Side-chain requirements of a minibinder modelled against a putative CheW protein

The target was a putative CheW protein from Bacillota, or possibly one domain of it: MKNSEFDKEVVFDTEDGMKDKYLVFKIENQFYAIEIRYVTEIIGIQPITEIPHQQPYVKGVINLRGKIIPVIDVRIRMGKEFRKYDDRTCIIVVNVNDVDVGLIVDYVSEVLIIKEEALSTPPDISEADDENKFVRYVGNLTDRLILILDCEKLVLPDKVIKLN

The starting design was a minibinder of 80 residues: PDKKELAKIIARQHPRLFKLLDVNVDDVTLKVEPLYSEKTKEHYQYVEMYSKSRNMILYFVYMKSDEGKDLAAFLGLEVL

Predicted complex (target, then binder):
């Protein structure tokens, strides 16, 4: 019997240690991942200062060691319903184009190496499909499917409609 | 800081964002609204940064820390 790691290729060589590494997290019953090169740290949920005139997925800002960082709810960002936060809820702090953003997820699972050969592009991406518009790749592992999110697309907001 | 200085402070803290969006910080107009958070008991400034050349509004929160450090966070944008 082969274990699940046989189908994911673990490569350790003299190259950059961040290559092909992904932070795996969960929303509902689906595994997602982002490239670890964007991740600066992972923290537990903490009080959020709500800010006006923002999309529902922009929950506000947090103070992280003297920095203010916007936080977004990844469930809501992907068009899913809000879920009350609990002690497993994590904020994945990412840096994209010098923008720090906290990503609120149900929980963080692990770091995996997923070789390019195990990745495929999702078929027929539609701009109208809110759930799939953030998916950059699909990771086909023996025991599970992992949806690799486009971190830059995730943190850059859609159009914000100004309310009166 | 005055609005021009504030725009430069924000841009200095987000250089790759401004490059990505192709926004010239010297060519923007700011609207600034004071905010207060009951939860954190802190005063903030809500900043709308309009770029005429890009026809978009960028949104930020700005505050000074207790040590006097400028803190800014990018909240989002709107293409007009």
């Amino acid at each position: 019997m082969k274990n699940s790691e046989f189908d994911k290729e673990v490569v350790f060589d003299t190259e950059d240690g961040m290559k092909d590494k992904y932070l795996v997290f969960k929303i509902e019953n689906q595994f997602y991942a982002i490239e670890i090169r964007y991740v600066t740290e992972i923290i537990g949920i903490q009080p959020i200062t709500e800010i006006p005139h923002q999309q529902p997925y922009v929950k506000g800002v947090i103070n992280l060691r003297g920095k203010i960082i916007p936080v977004i709810d990844v469930r809501i960002r992907m068009g899913k319903e809000f879920r009350k936060y609990d002690d497993r809820t994590c904020i994945i702090v990412v840096n994209v184009n010098d923008v720090d953003v906290g990503l609120i997820v149900d929980y963080v699972s692990e770091v995996l190496i997923i070789k390019e050969e195990a990745l495929s592009t999702p078929p027929d991406i539609s701009e109208a499909d809110d759930e799939n518009k953030f998916v950059r790749y699909v990771g086909n592992l023996t025991d599970r499917l992992i949806l690799i999110l486009d971190c830059e697309k995730l943190v850059l907001p859609d159009k914000v409609i100004k309310l009166n | 800081p005055d609005k021009k200085e504030l725009a430069k402070i924000i841009a200095r803290q987000h250089p790759r964002l401004f490059k990505l969006l192709d926004v010239n910080v010297d060519d923007v107009t700011l609207k600034v609204e004071p905010l207060y958070s009951e939860k954190t008991k802190e005063h903030y400034q809500y900043v709308e940064m309009y770029s005429k050349s890009r026809n978009m509004i960028l949104y930020f929160v700005y505050m000074k820390s207790d040590e006097g450090k400028d803190l800014a966070a990018f909240l989002g944008l709107e293409v007009l």

The site combined a target loop running from Pro47 to Gln54, a hydrophobic strand surface around Val61 and Ile68, the Asn97 to Val99 segment, and the tail near Pro157 and Val160. At the start, binder Leu35, Tyr44, Tyr46 and Leu75 met the loop, while binder Val61, Met63, Leu71 and Ala73 surrounded target Ile68. Binder Leu17 and Phe74 lay against target Val99.

All structures and binding outcomes came from computed models of the interface, not from measurement. Each candidate was made by mutating the binder that was then the running best, and was compared with it.

1. The mutation p.Gln13Arg was predicted to be damaging. Binder Gln13, in the first helix, had no lasting contact with the target, yet the arginine candidate could not be placed reliably on the site. The contacts did not explain this result.

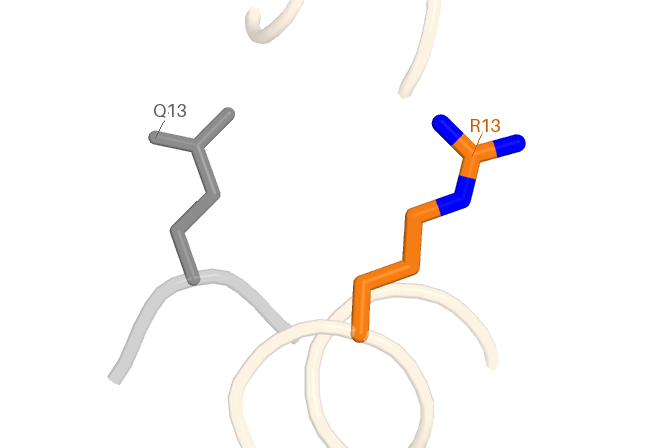
Close-up of p.Gln13Arg overlaid on the earlier pose, with the old side chain gray and the new one orange; target residues, blue in other close-ups, are too distant to appear. These views use one predicted model apiece and draw its polar contacts as dashes; only those that persist from model to model count as bonds in the text.

2. With p.Phe74Ile and p.Leu75Lys together, computed binding went down. These fourth-strand residues had rested on target Val99 and Gln54, respectively, and the candidate had no dependable binding mode. Either the loss of the aromatic ring or a new charge near a hydrophobic surface could have been responsible.

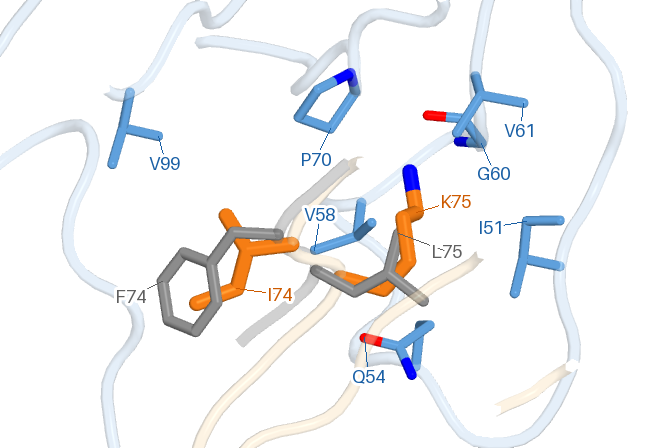
The mutations p.Phe74Ile and p.Leu75Lys overlaid on the earlier pose, with target residues including Ile51, Gln54, Pro70 and Val99.

3. The candidate carrying p.Leu35Arg and p.Ala73Gly outperformed the starting design in silico and became the running best. In the first strand, Arg35 kept the leucine's contact with target Pro52, while in the fourth, Gly73 only grazed target Ile68. The binder shifted: its Thr40 reached target Pro47, its Glu42 hydrogen-bonded to target Thr49 and its Tyr46 met target Pro52, while its Leu75 left target Gln54. Removing a methyl group may have let the sheet settle differently, but neither mutation was tested alone.

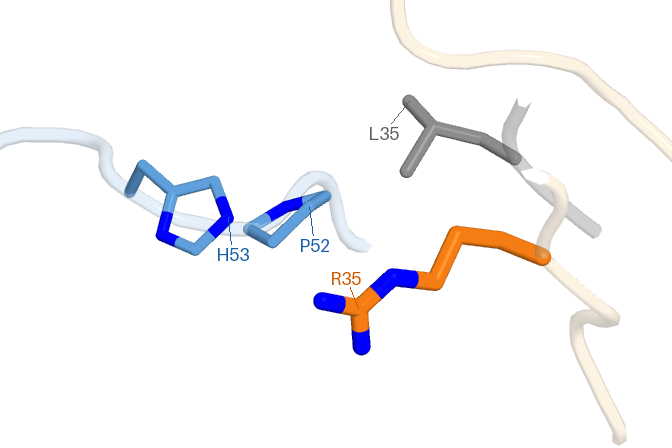
The mutation p.Leu35Arg beside target Pro52 and His53.

4. Predicted affinity was far lower after p.Tyr46Lys and p.Leu77Glu. Binder Tyr46, in the second strand, had covered target Ile51, Pro52 and His53, whereas Leu77, in the fourth, only brushed target Pro157 and Lys159. No convincing complex emerged. The loss of the broad tyrosine ring seemed the likelier cause, although the glutamate could have contributed.

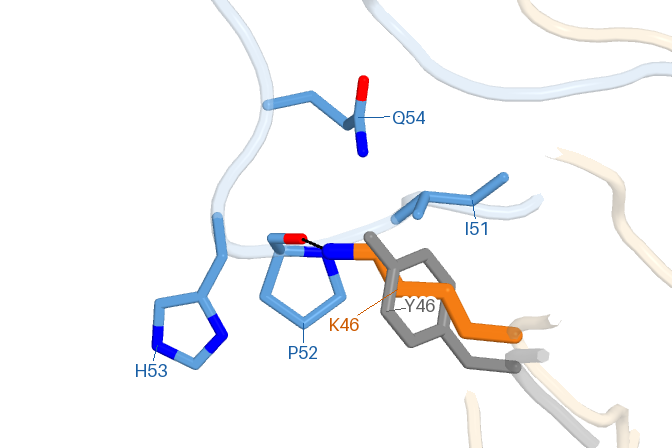
The mutation p.Tyr46Lys with target Ile51, Pro52, His53 and Gln54.

5. On its own, p.Phe74Asn was predicted to be severely damaging. The phenylalanine had lain against target Val99, and with asparagine the binder's placement became uncertain. A short polar amide was presumably a poor partner for the methyl groups of valine.

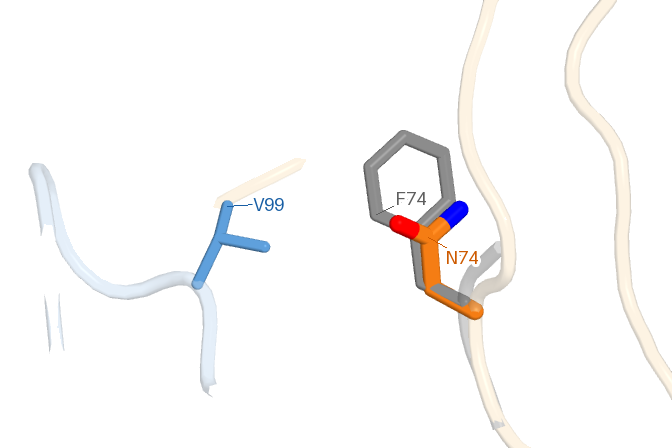
The mutation p.Phe74Asn superimposed on the earlier pose, next to target Val99.

6. The mutation p.Phe74Leu also sent computed binding sharply down. Leucine kept a hydrophobic side chain at the position that had faced target Val99, yet gave no reliable complex. Hydrophobicity alone therefore seemed insufficient, and the reach or flat shape of the ring probably mattered.

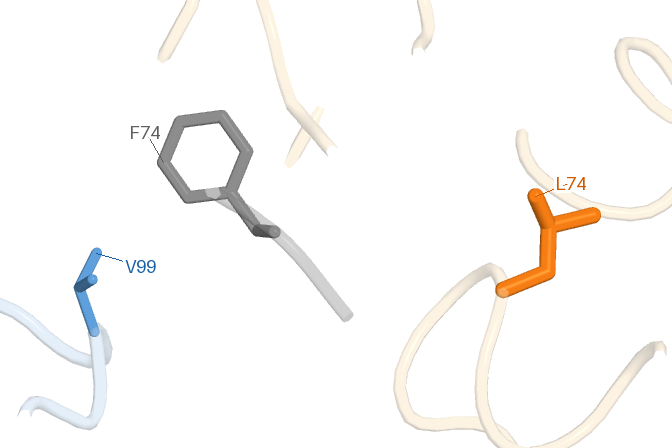
The mutation p.Phe74Leu superimposed on the earlier pose, next to target Val99.

7. The mutation p.Leu77Tyr was predicted to be advantageous and was carried forward. Leucine had skimmed target Pro157 and Lys159, and tyrosine retained only a light touch on Pro157, so the contacts offered no clear explanation. Tyrosine's general preference for strands may have helped the binder's own structure.

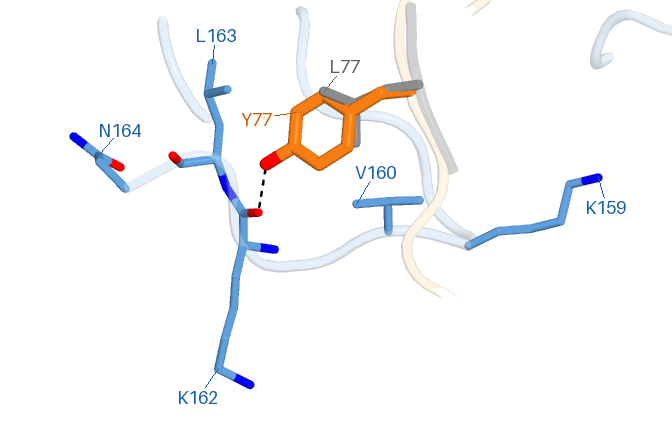
The mutation p.Leu77Tyr with target Lys159, Val160, Lys162, Leu163 and Asn164.

8. Computed binding went up with p.Glu42Gln and p.Gly76Met, and both entered the running best. In the second strand, Gln42 gave up the glutamate's hydrogen bond to target Thr49 for a faint contact. In the fourth, Met76 settled against target Pro157, where glycine had made no lasting contact. Binder Ser37 also gained a hydrogen bond to target Glu50, binder Thr40 met target Ile48, and binder Val61 met the target's own Val61. The new nonpolar contact with proline was a plausible source of the gain, though the two mutations were not separated.

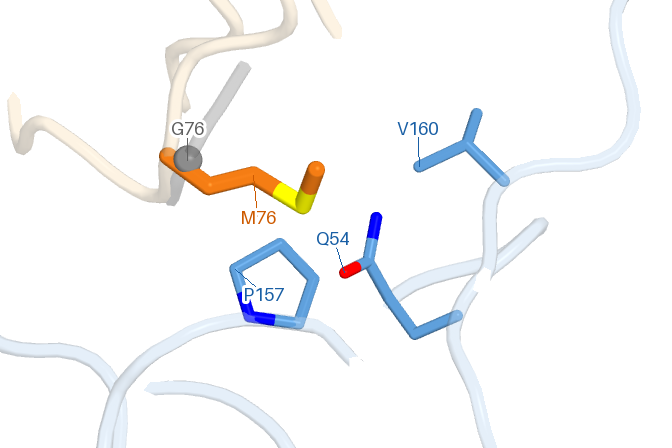
The mutation p.Gly76Met with target Gln54, Pro157 and Val160.

9. Combining p.Tyr44Lys with p.Phe74Leu gave a candidate that greatly underperformed in silico. Binder Tyr44, in the second strand, had spanned target Thr49, Ile51 and Pro52 and hydrogen-bonded to the backbone of Glu50, while binder Phe74 had covered target Val99. Without these rings, no trustworthy pose was found. Because p.Phe74Leu alone had already been very harmful in the model, the cost of the lysine could not be judged.

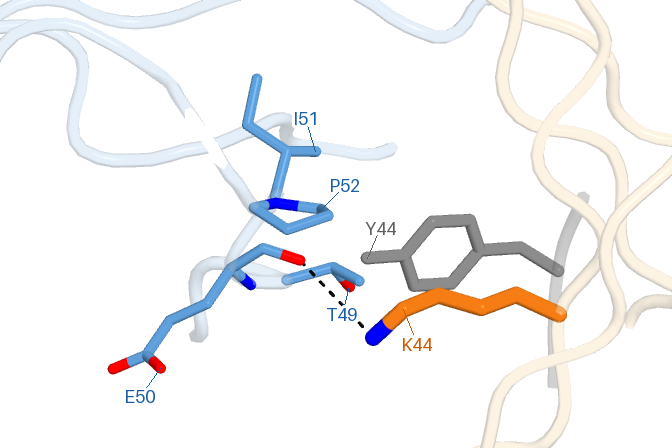
The mutation p.Tyr44Lys with target Thr49, Glu50, Ile51 and Pro52.

10. With p.Leu75Arg, predicted affinity was much lower. The leucine had by now come to rest on target Ile51, whereas arginine made only glancing contact with target Pro70, Val99 and Asp100. The binder moved, gaining contacts with target Ile51 and Leu156 through its Val61 and Tyr77, but losing the hydrogen bonds from its Glu33 and Ser37 to target His53 and Glu50. A long charged side chain appeared ill suited to this nonpolar position.

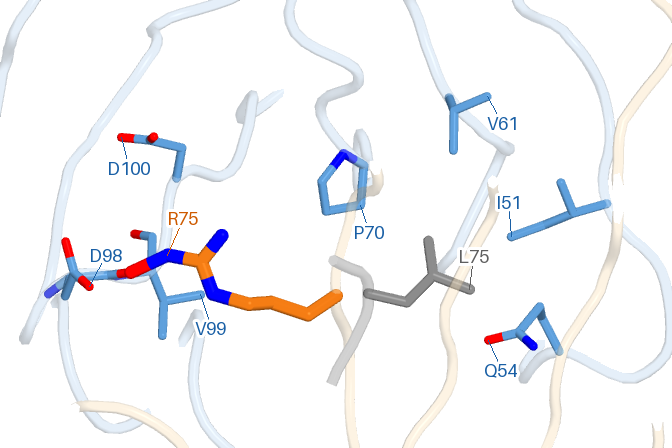
The mutation p.Leu75Arg among target residues including Ile51, Pro70, Val99 and Asp100.

11. The pair p.Gly73Lys and p.Glu78Ala was predicted to be highly damaging. Binder Gly73 had sat just within reach of target Ile68, and Glu78, further along the same strand, had lightly touched target Val160 and Lys162. The candidate had no well-defined position on the target. Lysine may have been too large for the space at position 73, although removal of the glutamate's charge could also have mattered.

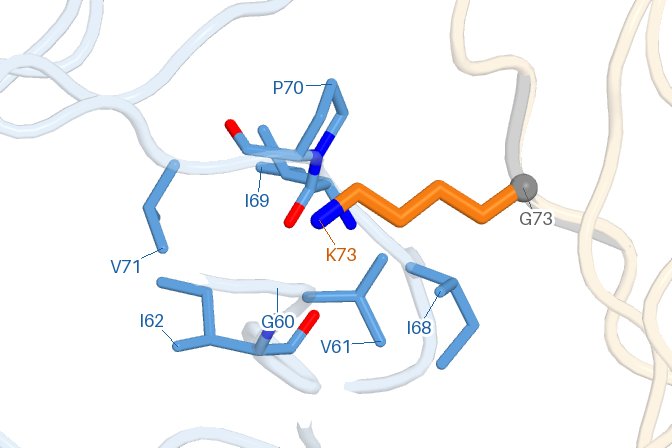
The mutation p.Gly73Lys overlaid on the earlier pose, with target residues including Val61, Ile68 and Pro70.

12. Computed binding fell steeply with p.Arg16Lys and p.Val61Tyr. Binder Arg16, in the second helix, had formed a salt bridge with target Asp98, and binder Val61, in the third strand, had touched target Val61. The new complex could not be modelled with confidence. Since lysine preserved the positive charge, crowding by tyrosine was the more plausible cause, but it was not isolated.

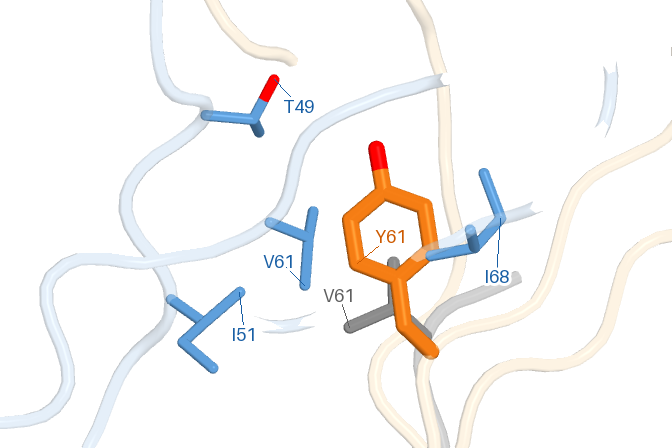
The binder mutation p.Val61Tyr with target Thr49, Ile51, Val61 and Ile68.

13. The candidate with p.Arg54Lys and p.Gly73Ala underperformed in silico by a wide margin. Binder position 54, in a loop, made no persistent target contact with either side chain. Ala73 pressed on target Ile68 again, binder Leu75 returned from target Ile51 to Gln54, and binder Tyr46 and Val61 regained target Ile51. This partial return to the starting contacts suggested that even a methyl group at position 73 altered the fit, although an effect of Lys54 could not be excluded.

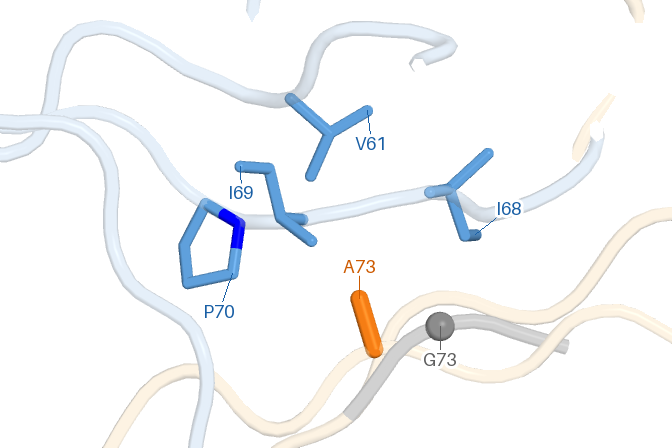
The mutation p.Gly73Ala with target Val61, Ile68, Ile69 and Pro70.

14. After p.Pro1Met and p.Arg35Phe, predicted affinity was lower. The binder's first residue stayed clear of the target, while Phe35 added target Ile51 to the existing Pro52 contact. Binder Val61 and Met76 gained target Ile51 and Val160, respectively, but binder Ser37 lost its hydrogen bond to target Glu50, and binder Thr40 left target Pro47 and Ile48. The extra hydrophobic contact apparently did not repay these losses along the loop.

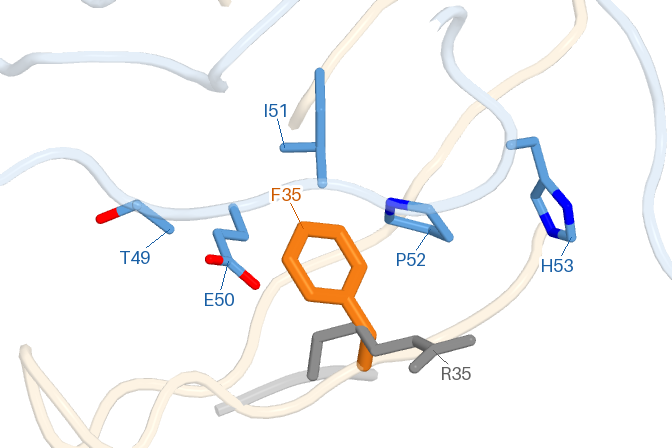
The mutation p.Arg35Phe alongside target residues Thr49 to His53.

15. The mutation p.Met63Ile was predicted to be damaging. Both side chains reached target Ile68 from the third strand, so the contacts did not account for the difference. Flexible, unbranched methionine may have conformed to that surface better than isoleucine.

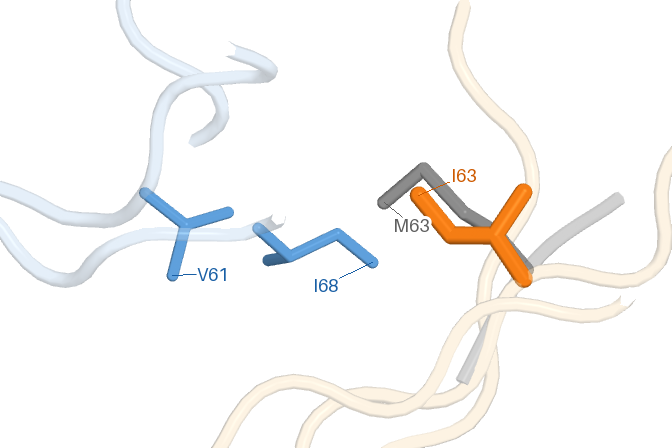
The mutation p.Met63Ile with target Val61 and Ile68.

16. Together, p.Val61Trp and p.Glu78Leu drove computed binding far down. Binder Val61 had met target Val61, binder Glu78 had brushed target Val160 and Lys162, and their replacement left no credible pose. As in candidate 12, a large ring at position 61 may have overfilled the interface. As in candidate 11, however, the glutamate was also lost, so the cause remained open.

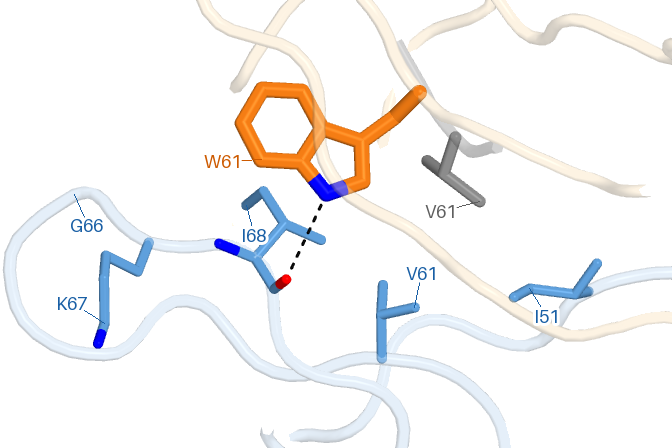
The binder mutation p.Val61Trp with target Ile51, Val61, Gly66, Lys67 and Ile68.

17. A candidate bearing p.Leu20Ala and p.Tyr44Val underperformed in silico. In the second helix, Ala20 lost the leucine's marginal contact with target Asn97. Val44 only skimmed target Thr49, giving up the tyrosine's contacts with Ile51 and Pro52 and its hydrogen bond to the Glu50 backbone, although binder Val61 gained target Ile51. Valine's short reach and lack of a hydroxyl were the likelier explanation.

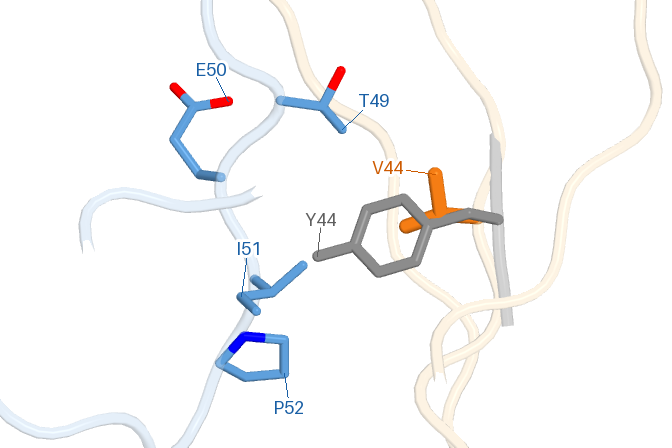
The mutation p.Tyr44Val with target Thr49, Glu50, Ile51 and Pro52.

18. Predicted affinity was far lower with p.Leu71Phe. Like leucine, the fourth-strand phenylalanine lay against target Gly66 and Ile68. Elsewhere, target Glu50 exchanged its hydrogen bond with binder Ser37 for a salt bridge with binder Lys39. The larger ring may have disturbed the seating of the sheet, but these modest changes did not explain so large a decline.

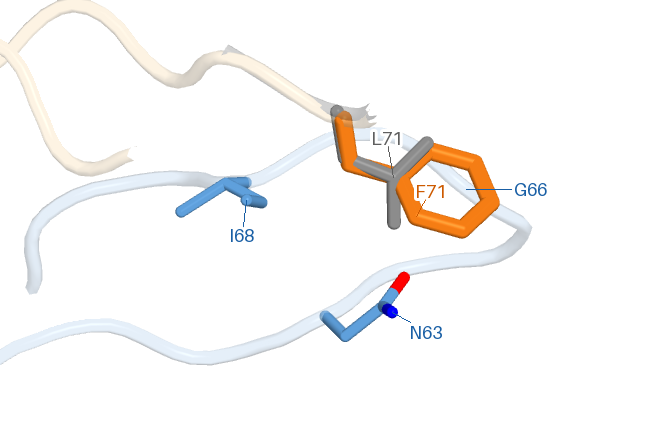
The mutation p.Leu71Phe with target Asn63, Gly66 and Ile68.

The overall best was candidate 8, which carried p.Leu35Arg, p.Glu42Gln, p.Ala73Gly, p.Gly76Met and p.Leu77Tyr. It far outperformed the starting design in silico, and its interface was predicted with confidence.

Its sequence was: PDKKELAKIIARQHPRLFKLLDVNVDDVTLKVEPRYSEKTKQHYQYVEMYSKSRNMILYFVYMKSDEGKDLAGFLMYEVL

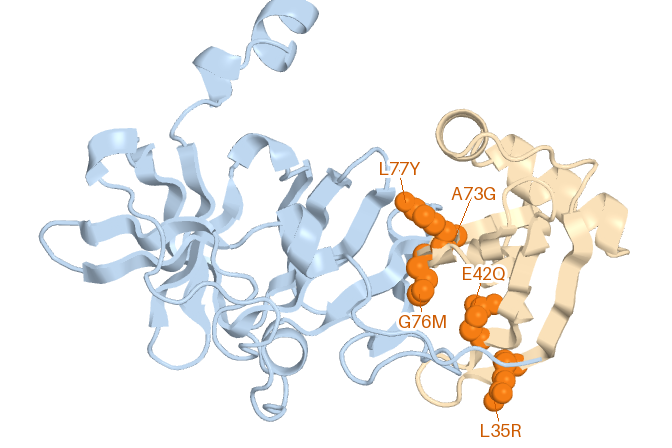
The whole final complex, with the target pale blue, the binder pale orange and the side chains that differ from the start as orange spheres.

Along the target's Pro47 to Gln54 loop, the predictions favored tyrosines at binder positions 44 and 46, each supplying both a broad ring and a hydrogen bond. Around them, binder Glu33, Ser37 and Thr40 hydrogen-bonded to target His53, Glu50 and Thr49, respectively, and binder Arg35 lay against target Pro52. Elsewhere, binder Arg16 paired with target Asp98.

On the hydrophobic surface, the predictions favored particular shapes. Single mutations supported binder Phe74 against target Val99, binder Met63 and Leu71 around target Ile68, and binder Leu75 against target Ile51, as well as Tyr77 at the margin. Paired mutations pointed less firmly to a compact valine at binder position 61, glycine at 73 and methionine at 76, the last reaching target Pro157. The models argued against added bulk at binder positions 61, 71 and 73, positive charge at 75, and removal of the rings at 44, 46 and 74. Even exchanging one hydrophobic residue for another at 63, 71 or 74 lowered predicted affinity.